Sequence edits in a minibinder against PilT

The target was the twitching motility protein PilT from Clostridia.

Target sequence: MIQAIVGRKGSGKTKRLLDMANEALKVEHGHIVFVDDDKRYMYDLRHEIRFVDASEYMPKEHRSPDALVALLGGMLAADYDITLICVDAFHRLANADWENMASLFERLDALGSTHNCTFLLSISADSSELPDFILQYAV

Starting binder sequence: QLSERRRERLEELAAEFPDETSAFVVEFLFQFDANEEAIRILAEGFGMTDEQIERLIARVREVLQ

Predicted starting complex, target first:
């Protein structure tokens, strides 16, 4: 399942994502992973949540939808107990236009179904830039 | 947590694969207990050649047994 927190830069998406990750520890029976592209927010997470700095695997020059799916899929293949992956900076990590973003969401939805994992994504977008397909995932 | 012995073995592996793409896959092994499936998923998505992938998997088997 995919859930998306959508809004402009500075609208509180990261804070909301962090809060949702920390609250999920109360109900999730598996491991929770939080993926970001720098370590600024690591100290806001409960220590039981695994922080992954995506820039260690995907520096800006190597970011693509394929690389992001590989990172997330690799984690799920390596740890069958993961039930929630939170991804901050999703648009930056995917490095994709909106056309490729819809395909990426379909790939992640399939990946999450295979592994019984929820993806909770933060997405920076102005309301004038927001494509309609996002509405089905927006929370 | 990695044991001291496993960390030393992973550092040896990292030295054998100094190219940038392979290094990203090996870095994952420092953080996750990856099986062959996970390694192939990462290696393919990060753009390693089939030959590079098979070489990496063979060395992982030897080093991390």
């Amino acid at each position: 399942m995919i859930q998306a927190i959508v809004g402009r830069k500075g609208s509180g998406k990261t804070k909301r994502l962090l809060d949702m990750a920390n609250e999920a520890l109360k109900v999730e029976h598996g491991h929770i992973v939080f993926v970001d592209d720098d370590k600024r927010y690591m100290y806001d997470l409960r220590h039981e949540i695994r922080f992954v700095d995506a820039s260690e695997y995907m520096p800006k020059e190597h970011r693509s939808p394929d690389a992001l799916v590989a990172l997330l899929g690799g984690m799920l293949a390596a740890d069958y107990d993961i039930t929630l992956i939170c991804v901050d900076a999703f648009h930056r990590l995917a490095n994709a236009d909106w056309e490729n973003m819809a395909s990426l969401f379909e790939r992640l939805d399939a990946l999450g179904s295979t592994h019984n994992c929820t993806f909770l994504l933060s997405i920076s977008a102005d309301s004038s830039e927001l494509p309609d397909f996002i509405l089905q995932y927006a929370v | 947590q990695l044991s001291e012995r496993r960390r030393e073995r992973l550092e040896e592996l990292a030295a054998e694969f100094p190219d940038e793409t392979s290094a990203f896959v090996v870095e994952f092994l420092f953080q996750f207990d990856a099986n062959e499936e996970a390694i192939r998923i990462l290696a393919e998505g990060f753009g390693m050649t089939d030959e590079q992938i098979e070489r990496l998997i063979a060395r992982v088997r030897e080093v991390l047994q």

All structures and binding outcomes described here were predicted by computation, and none was measured in an experiment.

1. The first variant, F24M with D33N, was predicted to improve binding over the starting design. On binder helix 2, Met24 lay against the target's Tyr57, Pro59 and His62, as phenylalanine had. Binder loop residue 33 lost its negative charge and its faint contact with target Ala78. A more flexible side chain at 24 may have fitted better, but neither edit was tested alone. Both were carried forward, and this variant became the reference, the best design so far and the basis for further edits.

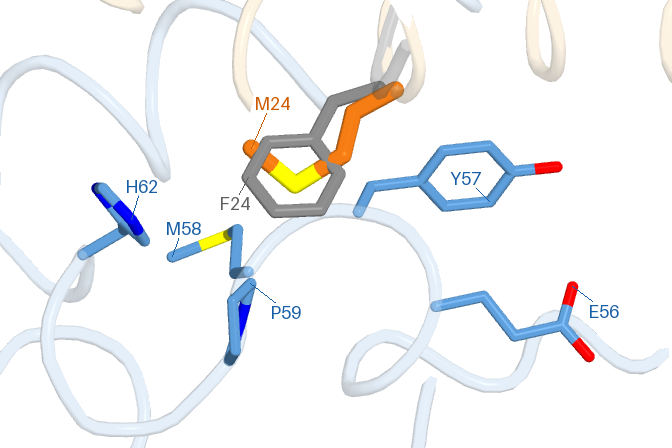
F24M, with the old side chain in gray, the new one in orange, and target residues including Tyr57, Pro59 and His62 in blue. Throughout, dashed lines are the polar contacts of just the one model drawn; the discussion ignores those that don't recur across predictions.

2. With E20R, F32N and A34V, predicted binding was sharply reduced. In the reference, the binder's Glu20 hydrogen-bonded to target His62, its Ala34 grazed target Ala78, and its Phe32 rested against target Arg50, Val52, Tyr57 and Met75. The variant could not be placed reliably on the target. Putting a small polar amide on that largely nonpolar patch was a plausible cause, though the other edits may have contributed.

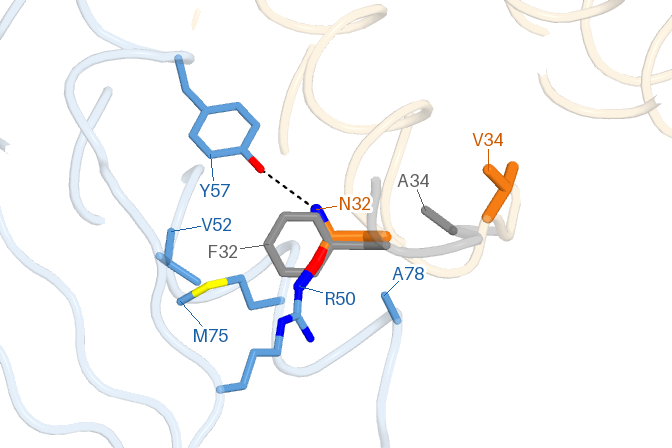
F32N and A34V beside target Arg50, Val52, Tyr57, Met75 and Ala78.

3. The pair R6Q and L42F was predicted to impair binding severely. Binder position 6, on helix 1, had no lasting target contact in either form. On helix 3, Leu42 had touched target Gly74, whereas Phe42 reached target Tyr57 and Leu71. The binder's Phe46 lost target Tyr57 and gained Met58, while its Ile41 traded target Ala70 for Gly74. The new ring may have competed with Phe46 for space, although an effect of R6Q on the fold could not be excluded.

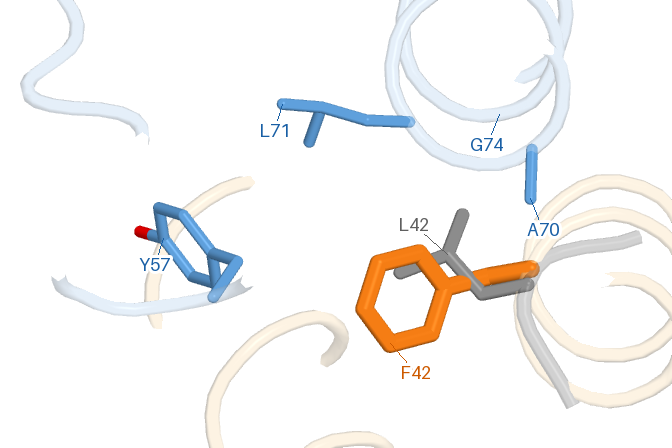
L42F with target Tyr57, Ala70, Leu71 and Gly74.

4. Combining M24I, F46L and M48L left predicted binding essentially unchanged. The binder's Ile24 kept target Tyr57 and Pro59 but no longer reached His62. On helix 3, Phe46 had covered target Tyr57, Ala67 and Ala70, of which leucine retained only Ala67. Binder loop position 48 stayed out of the interface. These exchanges among hydrophobic residues seemed tolerated, but they were not adopted here.

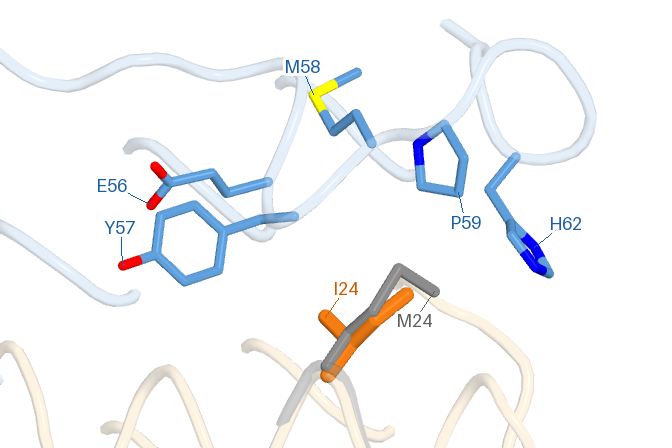
M24I near the target stretch from Glu56 to Pro59, and His62.

5. A variant carrying E20P, F28Y and A34N was far less likely to bind, by the model, and had no dependable bound structure. In the reference, Phe28 on binder helix 2 sat among target Tyr57, Leu71, Gly74 and Met75. Tyrosine would bring a hydroxyl into that hydrophobic site, where shedding its water could be costly. Proline at binder position 20 also removed the side chain that had hydrogen-bonded to target His62, so the cause remained uncertain.

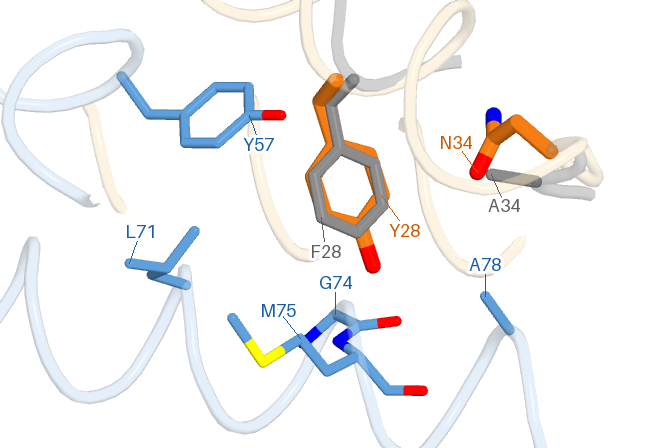
F28Y and A34N with target Tyr57, Leu71, Gly74, Met75 and Ala78.

6. Together, F28V and E37D were predicted to destabilize the complex greatly. No trustworthy arrangement of the two proteins emerged. Valine was probably too short to fill the space occupied by the binder's Phe28, and its branched shape is less suited to a helix. On binder helix 3, Glu37 had touched target Ala77 and hydrogen-bonded to target Tyr80, which the shorter aspartate might not have reached.

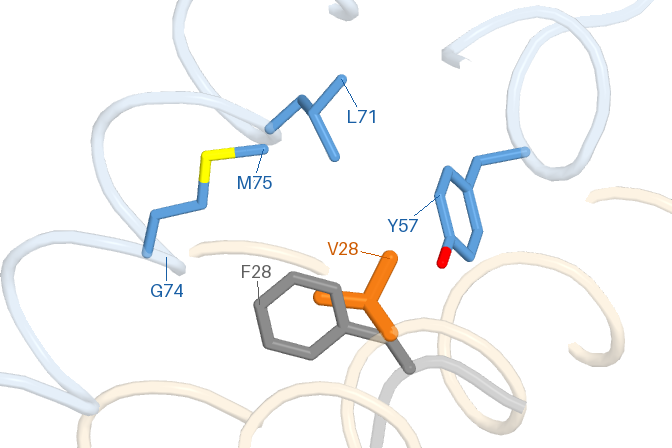
F28V among target Tyr57, Leu71, Gly74 and Met75.

7. Predicted binding was much reduced by E20R, A34V and F46V, and the binder's placement became uncertain. Arginine reversed the charge at binder position 20, which might have relieved repulsion from target Glu61, but it also replaced the hydrogen-bond partner of target His62. Valine at binder position 46 offered less reach toward target Ala67 than the tolerated leucine. E20R and A34V had also appeared in variant 2, so F46V could not be singled out.

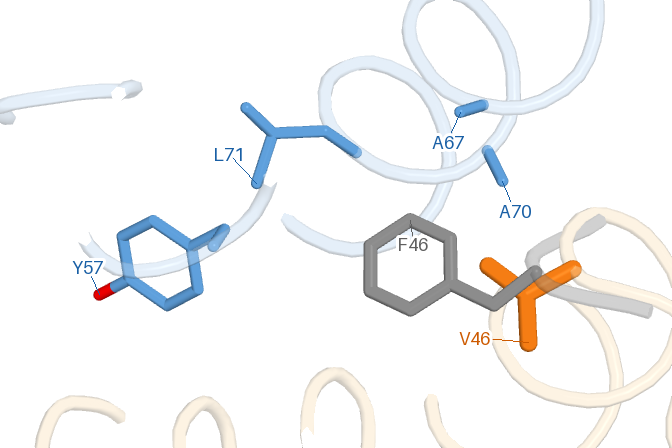
F46V beside target Tyr57, Ala67, Ala70 and Leu71.

8. When M24I and F46L were made on their own, predicted binding stayed about the same. As in variant 4, binder residue 24 gave up target His62, and binder residue 46 held only target Ala67. Nearby, the binder's Ile41 gained target Gly74 and its Leu42 moved from target Gly74 to Ala70, perhaps offsetting those losses. The matching outcomes suggested that M48L had mattered little. The reference was retained.

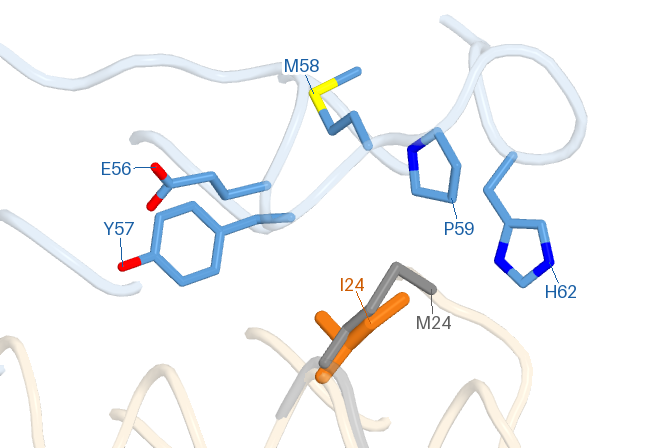
M24I with target residues including Tyr57, Pro59 and His62.

9. The edits E27I, F32Q and G45I were predicted to diminish binding substantially, and the model found no convincing way to seat the variant. Glutamine, like asparagine earlier, put a polar group where the binder's Phe32 had met target Val52 and Met75. Binder Gly45 had lain close to target Asp66, Ala67 and Ala70, possibly leaving little room for isoleucine, and binder Glu27 had leaned on target Tyr57. Any of these changes could have contributed.

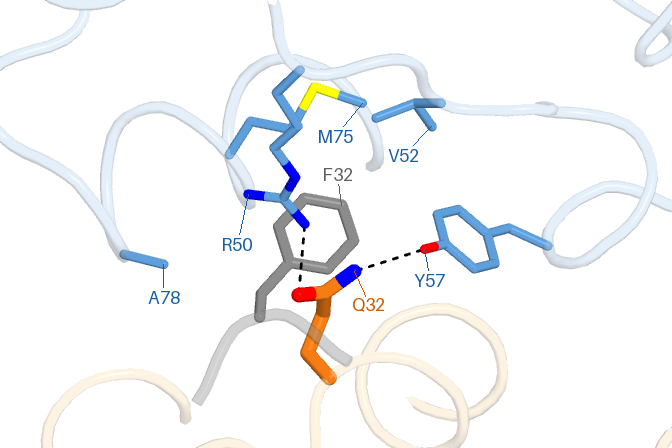
F32Q with target Arg50, Val52, Tyr57, Met75 and Ala78.

10. By the model, F28L, A34L and G45E made the design much less likely to bind. Its contacts could not be assigned with confidence. Leucine kept binder position 28 hydrophobic but lacked the broad ring that had spanned target Tyr57, Leu71, Gly74 and Met75. Glutamate at binder position 45 may have been repelled by target Asp66, while binder Leu34 added bulk near target Ala78.

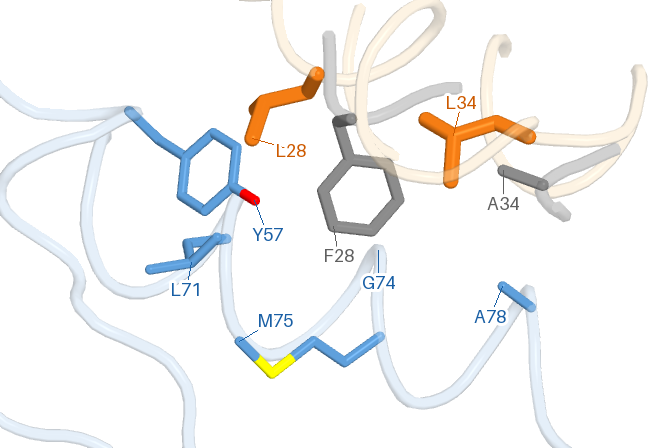
F28L and A34L near target Tyr57, Leu71, Gly74, Met75 and Ala78.

11. Shortening side chains through E20A, A38G and I41V was predicted to impair binding markedly. The binder's Ala20 could not keep the hydrogen bond to target His62. On helix 3, Ala38 had fitted against target Gly74, Ala77 and Ala78, which glycine merely brushed. Binder Val41 touched target Gly73 and Gly74 but lost Ala70. Because these small target residues offer little side chain of their own, the binder probably had to supply enough bulk to meet them, and glycine may also have loosened its helix.

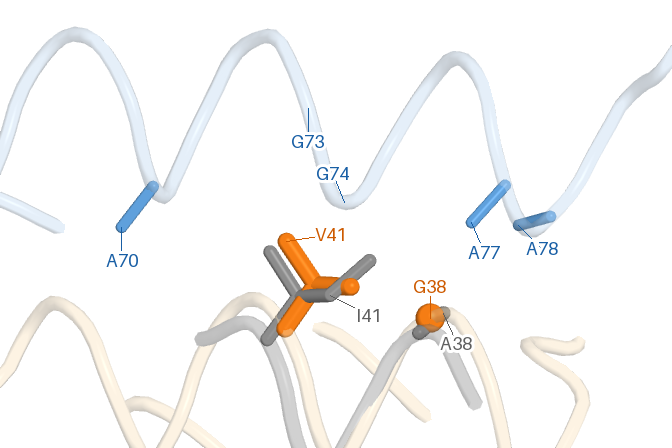
I41V and A38G along target Ala70, Gly73, Gly74, Ala77 and Ala78.

12. Introducing E27I, Q31F and A38G was predicted to destabilize the complex severely, leaving no reliable binding geometry. The binder's Gln31 had formed a backbone hydrogen bond with target Arg50. Such a bond need not depend on side-chain identity, but a bulky ring could have disturbed the approach. Glycine again removed the methyl group facing target Gly74, Ala77 and Ala78, although its effect was not separable from the others.

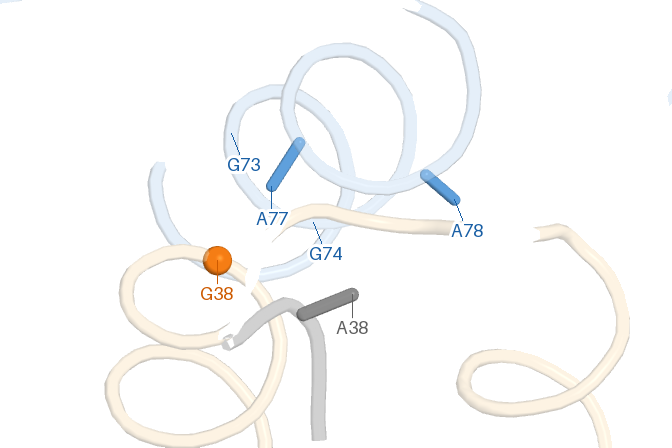
A38G near target Gly73, Gly74, Ala77 and Ala78, with the variant superimposed on the reference's pose.

13. For F28Q, A34H and F46Y, predicted binding was greatly reduced, and the bound arrangement was unresolved. Each edit added polarity to a nonpolar binder position: 28 had faced target Leu71 and Met75, 34 lay near target Ala78, and 46 had met target Ala67 and Ala70. Burying polar groups without suitable partners was a likely penalty, though its division among the edits was unknown.

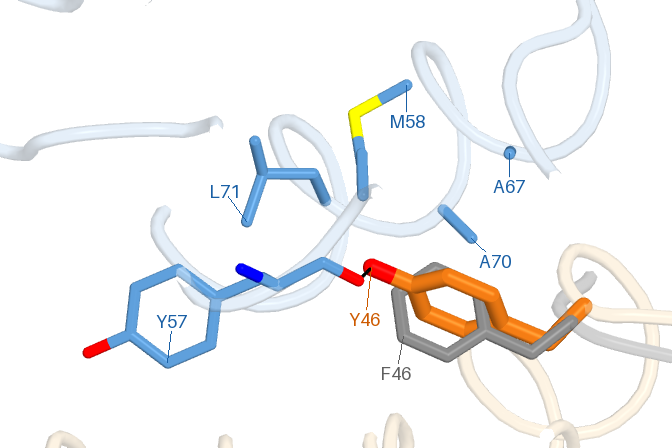
F46Y beside target Tyr57, Met58, Ala67, Ala70 and Leu71.

14. The variant with T21V and F32P was predicted to diminish binding heavily and could not be positioned with any certainty. Binder Thr21 had only skimmed target His62, so it had little contact to lose. Proline at binder position 32 was the stronger suspect. It removed the ring lying on target Arg50, Val52, Tyr57 and Met75 and, lacking a backbone amide hydrogen, could have distorted the end of helix 2.

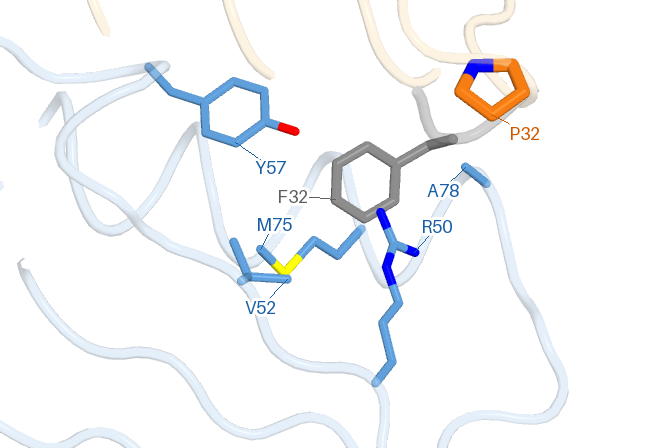
F32P near target Arg50, Val52, Tyr57, Met75 and Ala78.

15. With F28Y, I41V and F46I, the design was far less likely to bind, by the model, which produced no credible complex. The hydroxyl at binder position 28 again entered a site lined by target Leu71 and Met75. Meanwhile, binder residues 41 and 46, both previously against target Ala70, became smaller. Packing may therefore have suffered on both contacting helices at once.

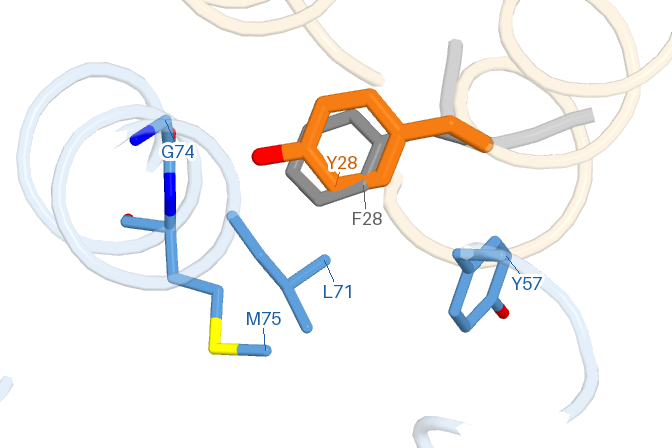
F28Y among target Tyr57, Leu71, Gly74 and Met75.

16. The combination of T21L, M24I and F46L was predicted to boost binding. On binder helix 2, Leu21 settled against target His62, which threonine had scarcely reached and Ile24 no longer covered. Binder Leu46 made only light contacts, while Leu42 now met target Ala70 and Leu71. Since M24I and F46L had been neutral in variant 8, the gain pointed to T21L in this background, probably through its longer nonpolar side chain lying on the histidine ring. All three edits were carried into the new reference.

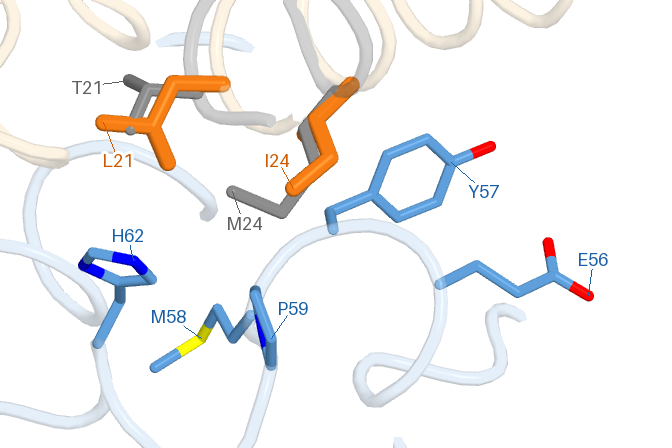
M24I and T21L with target residues including Tyr57, Pro59 and His62.

17. Against that reference, L21T, F32E and I41T were predicted to impair binding drastically. The model gave no firm placement. Threonine at binder position 21 withdrew the leucine lying on target His62, Glu32 brought charge toward target Val52 and Met75, and Thr41 offered a smaller, polar surface to target Ala70, Gly73 and Gly74. Any attraction between the new glutamate and target Arg50 was apparently insufficient to compensate.

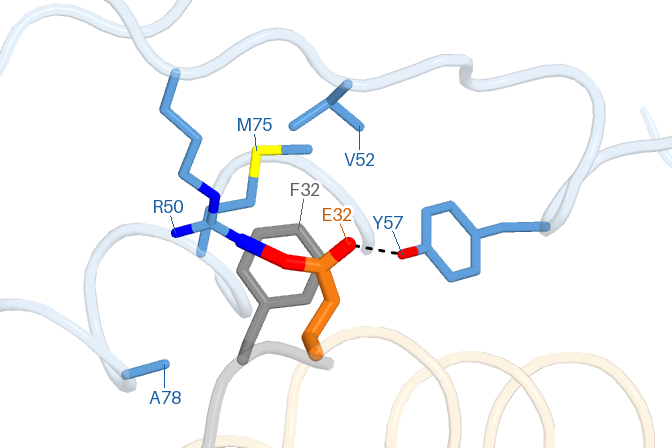
F32E beside target Arg50, Val52, Tyr57, Met75 and Ala78.

18. Predicted binding was strongly reduced with F28Y and L42V. The binder's Tyr28 hydrogen-bonded to the backbone of target Gly74 and Met75 but lost its packing against Met75. Binder Leu42 had rested on target Ala70 and Leu71, whereas valine only grazed Ala70 and Gly74. The binder's Ala38 also lost target Ala77 and Ala78, and its Ile41 lost target Gly73. The new hydrogen bonds seemingly did not make up for looser packing along helix 3.

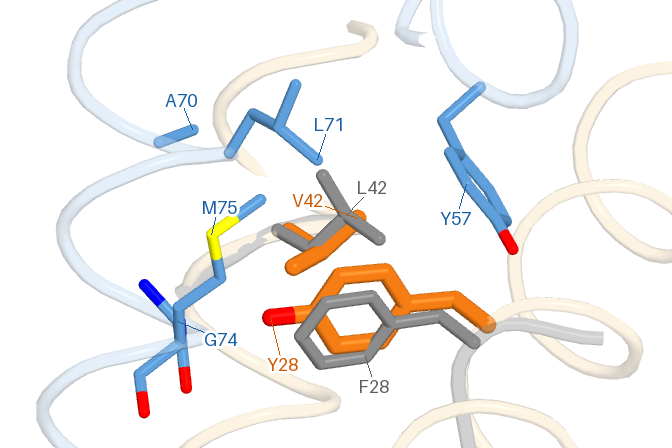
F28Y and L42V with target Tyr57, Ala70, Leu71, Gly74 and Met75.

19. The edits E4R, N35G and L42F left predicted binding roughly unchanged and were not kept. Binder position 4 made no persistent target contact, and Gly35 lost the loop's hydrogen bond to the backbone of target Ala77. Binder Phe42 kept target Ala70 and Leu71 and added Tyr57. The ring may have found more room beside Leu46 than beside Phe46 in variant 3, although the accompanying edits differed too.

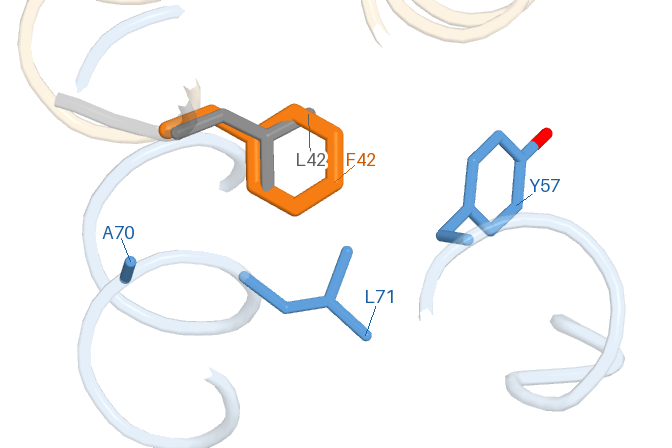
L42F beside target Tyr57, Ala70 and Leu71.

The best design overall was variant 16, which differed from the start by T21L, F24I, D33N and F46L. It was predicted to improve binding over the starting design, and its interface was modelled with confidence.

Final binder sequence: QLSERRRERLEELAAEFPDELSAIVVEFLFQFNANEEAIRILAEGLGMTDEQIERLIARVREVLQ

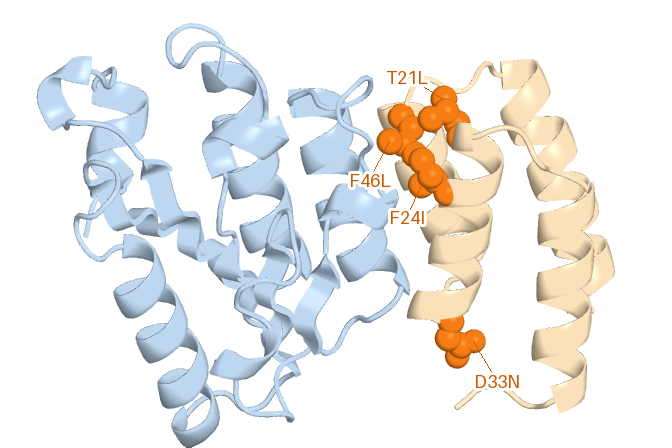
The whole final complex, with the target in pale blue, the binder in pale orange, and side chains that differ from the start as orange spheres.

The predictions favored a mostly hydrophobic binder face built from helices 2 and 3. At its center, Phe28 lay against target Tyr57, Leu71, Gly74 and Met75, and Phe32 against target Arg50, Val52, Tyr57 and Met75. Every variant that replaced either ring had much poorer predicted binding, though always alongside other edits. Toward the start of helix 2, the model favored leucine at binder position 21 to cover target His62, and accepted methionine or isoleucine at 24 against target Tyr57 and Pro59.

On binder helix 3, the predictions favored keeping Ala38, Ile41 and Leu42 against the target helix from Ala70 to Ala78. Binder position 46 accepted phenylalanine or leucine, and Phe42 was tolerated in a design with Leu46. At the rim, the binder's Gln31 and Asn35 made backbone-mediated hydrogen bonds with target Arg50 and Ala77, respectively, although the latter appeared dispensable in one combination. The changes to avoid, as far as combined edits could show, were polar, charged or smaller residues at binder positions 28 and 32, proline or glycine substitutions in the contacting helices, and shorter side chains at 38, 41 and 42.